Interviewer: The target is the Myb/SANT-like DNA-binding domain-containing protein of Pleurodeles waltl: MAAAFGERTPAFTAQELEKLVDGVLPQYTLVYGPPDQQVSAHQKKDIWRAIAKDVWTLGVHQRRGTHCRKRWEDIRRWSKKTAEAQLGMASQRGRGARRPMTPLMFRILAVAYPELDGRLRASQQTQGSEYTIILGTLHAVE

The starting nanobody, numbered sequentially, is: EVQLVESGGGVVQPGGSLRLSCVASRISSNLSLMAWYRQTPGNQRDWLATIMPGDHTLYADSVKGRFTVSRDNAKNTVYLQMNSLRPEDTALYYCRDMKYDYWGQGTLVTVSS

Designer: All structures and shifts in binding here are computed predictions, untested by measurement.

Interviewer: What do the nanobody mutations L33->R and L58->Y do?

Designer: Predicted affinity is far lower. In the starting design, our baseline, L33 in CDR1 rests against target P26 and Q27, and L58 in CDR2 against target D46 and I47. A charge or a bulky ring may fit these patches poorly, but the variant has no reliable pose to show it.

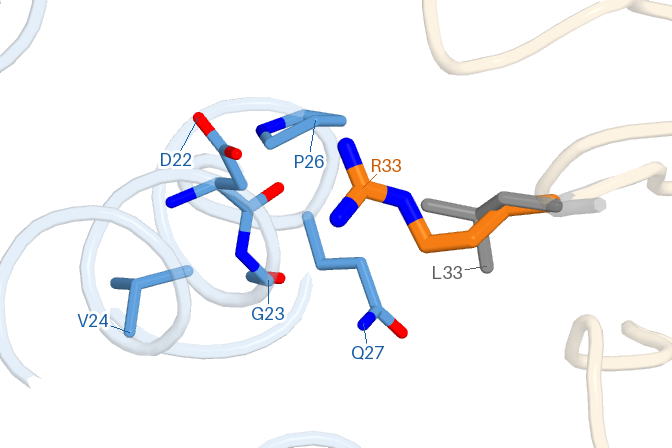
L33->R is overlaid on the baseline pose near target P26 and Q27, with the old side chain gray, the new orange and target residues blue. The close-ups each come from a single predicted structure, whose polar contacts are dashed; a bond that most other predictions lack is treated as absent in the text.

Interviewer: What about H56->I with L58->Q?

Designer: That scores below the baseline. H56 in CDR2 originally meets target A50. The new contacts are uncertain, though polar glutamine may be a poorer partner than leucine for target I47.

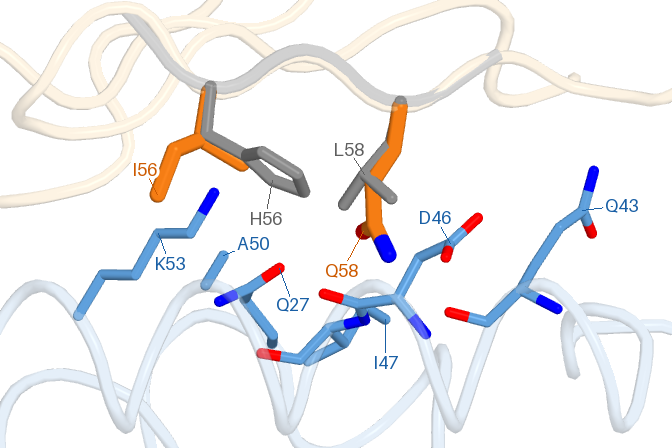
L58->Q and H56->I are overlaid on the baseline pose near target D46, I47 and A50.

Interviewer: And L33->H, H56->Y and L58->K together?

Designer: They are expected to reduce affinity greatly. Both leucines give way to more polar residues, possibly weakening hydrophobic contact with target P26 and I47. Without a dependable pose, I cannot separate that from the tyrosine's effect.

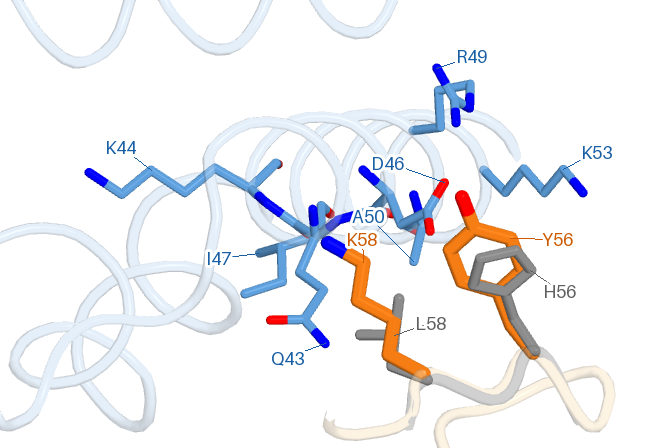
L58->K and H56->Y are overlaid on the baseline pose near target D46, I47 and A50.

Interviewer: How do T50->A, P53->A and Y59->L, all in CDR2, fare?

Designer: Predicted affinity is lower. In the baseline, T50 grazes target Q27, P53 leans on target D54, and the backbone of Y59 hydrogen-bonds to target Q43. Leucine could keep a backbone bond, and the variant's placement is uncertain, so the cause stays open.

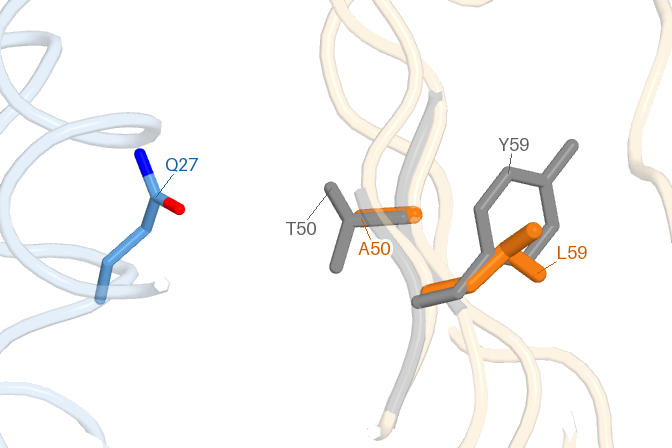
Y59->L and T50->A are overlaid on the baseline pose, with target Q27 drawn.

Interviewer: What happens with Y59->S and M98->Y?

Designer: The pair scores below the baseline. M98 in CDR3 lies against target P26 and Q27. A rigid ring might fit there less easily than flexible methionine, but the new contacts are unresolved, and the serine could also matter.

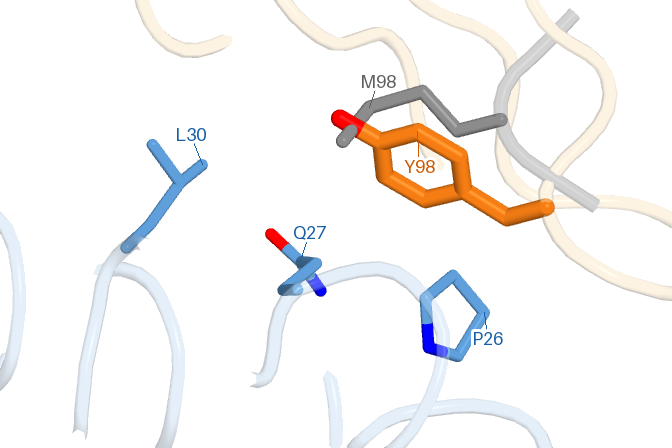
M98->Y is shown with target P26, Q27 and L30.

Interviewer: The next round combines L33->I, P53->F and L58->Q. What is the result?

Designer: It is expected to reduce affinity. The mutations alter side chains facing target P26, D54 and I47, and no trustworthy pose emerges. Glutamine at binder position 58 has now appeared in two losing variants, though never alone.

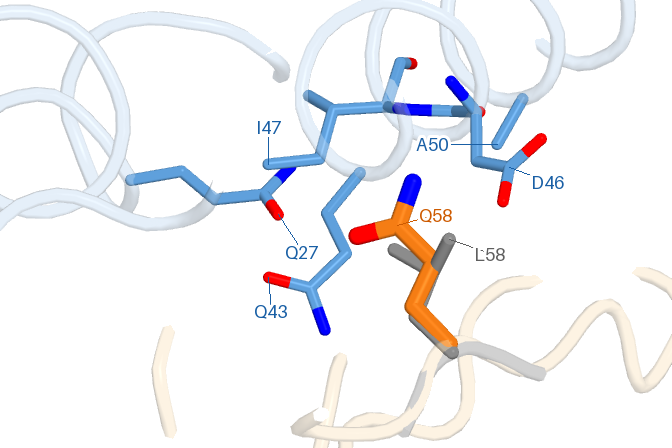
L58->Q is overlaid on the baseline pose near target Q43, D46 and I47.

Interviewer: What about L33->Y, H56->E and D101->N?

Designer: Predicted affinity is far higher, and this becomes the baseline. Y33 keeps leucine's contacts with target P26 and Q27, while its larger ring also reaches D22 and G23. E56 still meets target A50 and adds a salt bridge to the positively charged target K53. Position 101 in CDR3 makes no lasting contact before or after. The tyrosine and glutamate look like the contributors, but neither is isolated.

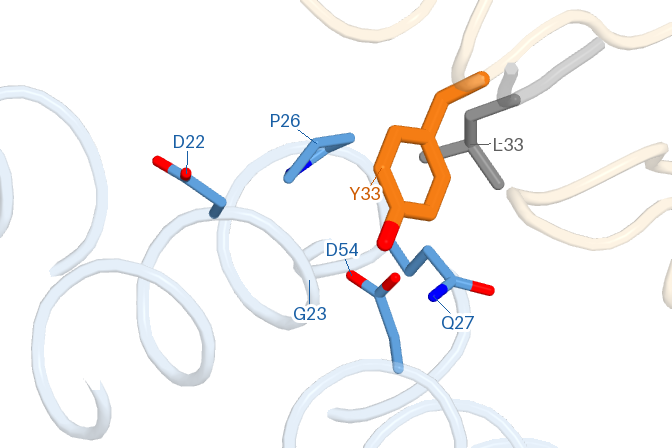
L33->Y is shown with target D22, G23, P26 and Q27.

Interviewer: From there, what do G54->E and K99->F do?

Designer: They are expected to enhance affinity, and both join the baseline. In CDR2, G54 has no stable contact, whereas E54 lies against target K53 and T57. In CDR3, K99 only brushes target P26, whereas F99 settles against D22 and P26. An acid near lysine and a ring against proline are both plausible gains.

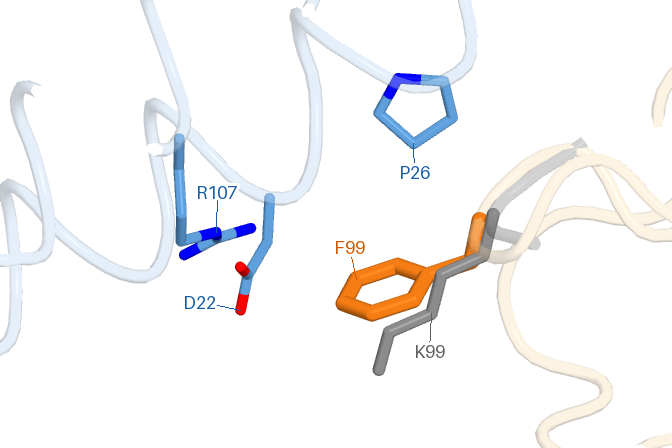
K99->F is shown with target D22, P26 and R107.

Interviewer: How does Y33->Q with T50->L compare?

Designer: It scores far below the baseline and cannot be placed reliably. Glutamine lacks the ring that covers target D22, G23, P26 and Q27. Leucine might also crowd the spot where T50 skims target Q27 and L30.

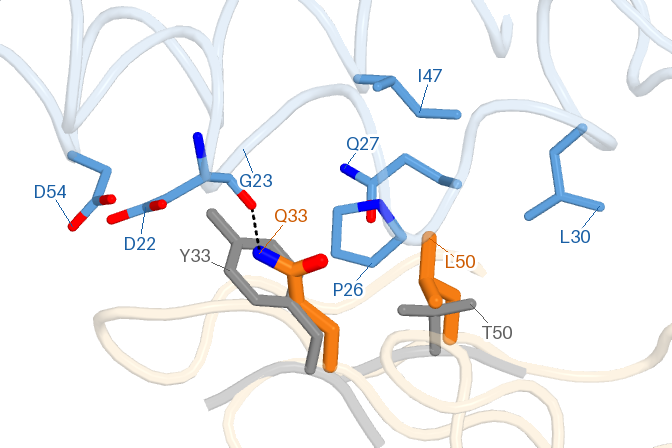
Y33->Q and T50->L are shown with target D22, P26, Q27 and L30.

Interviewer: And P53->S with F99->K?

Designer: Predicted affinity is lower. S53 only grazes target K19 and D54, where proline rests on D54, and K99 trades the ring's contacts for a faint touch on target P26. Elsewhere, binder Y33 and M52 lose target Q27, and binder E54 loses target K53. New contacts, including a hydrogen bond from Y33 to target D54, apparently do not compensate.

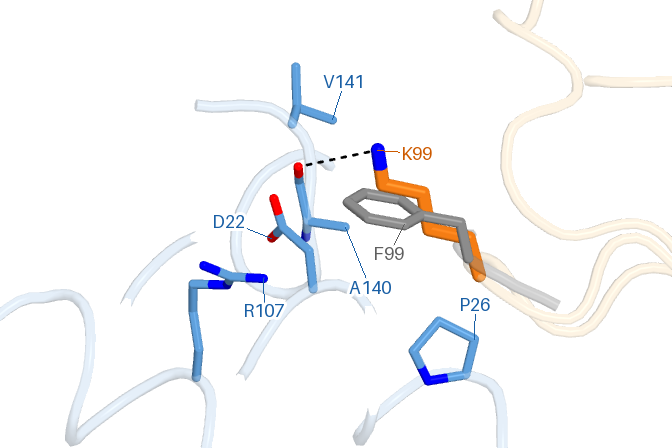
F99->K is shown with target D22, P26 and R107.

Interviewer: What comes of T50->E and L58->R?

Designer: They are expected to reduce affinity sharply. Baseline T50 sits near target Q27 and L30, and L58 contacts target Q43, D46 and I47. The new arrangement is uncertain, but burying charges beside the target's nonpolar L30 and I47 could be costly, even with D46 available to pair with arginine.

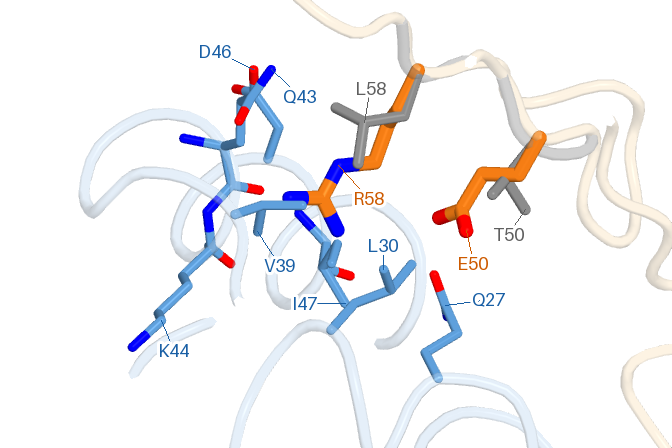
L58->R and T50->E are overlaid on the baseline pose near target L30, D46 and I47.

Interviewer: How about P53->S, L58->M and F99->L?

Designer: That variant scores far below the baseline, with no convincing pose. Methionine facing target I47 and leucine facing target P26 would still be hydrophobic, so shape may matter too. However, losing the proline against target D54 could also contribute.

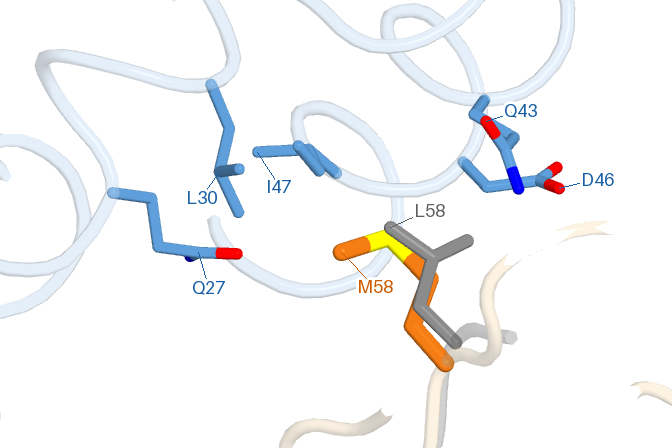
L58->M is shown with target Q43, D46 and I47.

Interviewer: What do L58->E and F99->V give?

Designer: Predicted affinity is much lower. The contacts are unresolved, but glutamate would bring a negative charge close to target D46, and valine may be too short to span target D22 and P26 as phenylalanine does.

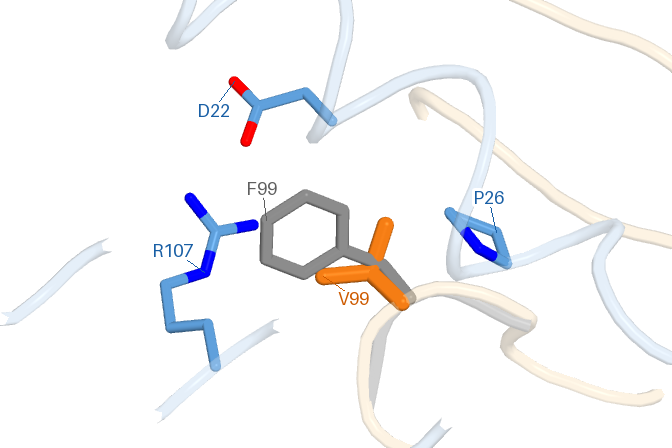
F99->V is overlaid on the baseline pose near target D22, P26 and R107.

Interviewer: And a round with Y33->N, P53->G and E54->D?

Designer: It scores far below the baseline. With no dependable pose, I can only infer why. Asparagine offers less surface to the target patch around P26, glycine may loosen CDR2 beside target D54, and the binder's shorter acid may fall short of target K53 and T57.

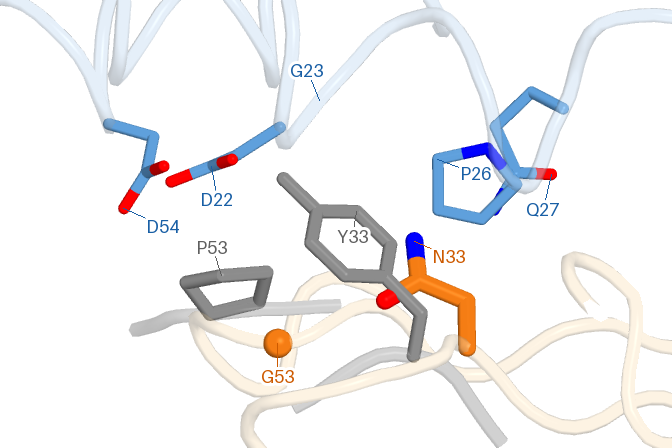
Y33->N and P53->G are shown with target D22, P26, Q27 and D54.

Interviewer: What happens with P53->A, E56->A and F99->L?

Designer: Together they are expected to reduce affinity greatly. A53 keeps only a glancing contact with target D54. A56 loses target A50 and the salt bridge to K53, and L99 has no persistent hold on target D22 or P26. Binder Y33 and M98 also lose target Q27, suggesting that trimming these side chains unsettles other parts of the interface.

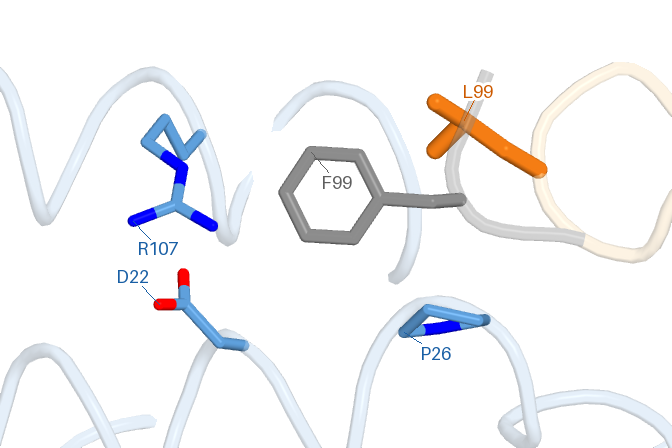
F99->L is shown with target D22, P26 and R107.

Interviewer: Which design comes out best overall?

Designer: The one carrying L33->Y, G54->E, H56->E, K99->F and D101->N. Its predicted affinity is far higher than the starting design's, and its interface is modelled with confidence: EVQLVESGGGVVQPGGSLRLSCVASRISSNLSYMAWYRQTPGNQRDWLATIMPEDETLYADSVKGRFTVSRDNAKNTVYLQMNSLRPEDTALYYCRDMFYNYWGQGTLVTVSS

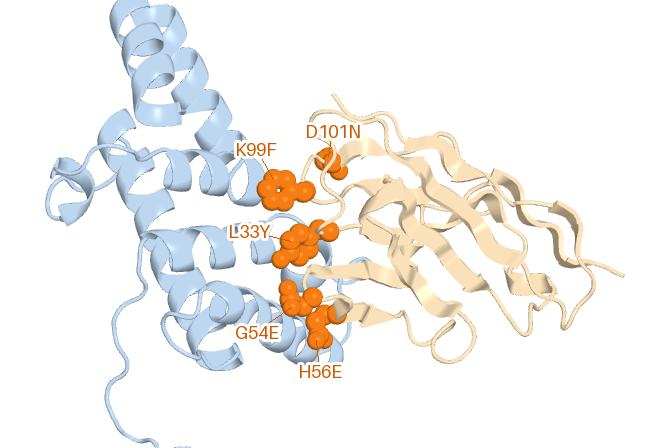
The whole final complex shows the target in pale blue, the binder in pale orange and the mutated side chains as orange spheres.

Interviewer: What does this target want from a binder?

Designer: The predictions favor aromatic rings at binder positions 33 and 99, covering the target around D22 and P26, with flexible M98 against target P26, Q27 and L30. They also favor glutamates at 54 and 56 beside target K53, with E56 forming the salt bridge, along with proline at 53 against target D54 and leucine at 58 against target I47.

Supporting contacts come from binder W47 on target L30 and V39, and binder M52 on target Q27 and A50. Hydrogen bonds join binder Q44 to target D36, and the binder's Y59 backbone to target Q43.

The predictions disfavor smaller or nonaromatic side chains at 33 and 99, removing the acid at 56, and replacing T50, P53 or L58, especially with charges at 50 or 58. Because every round changes several residues, these preferences describe combinations more securely than any single mutation.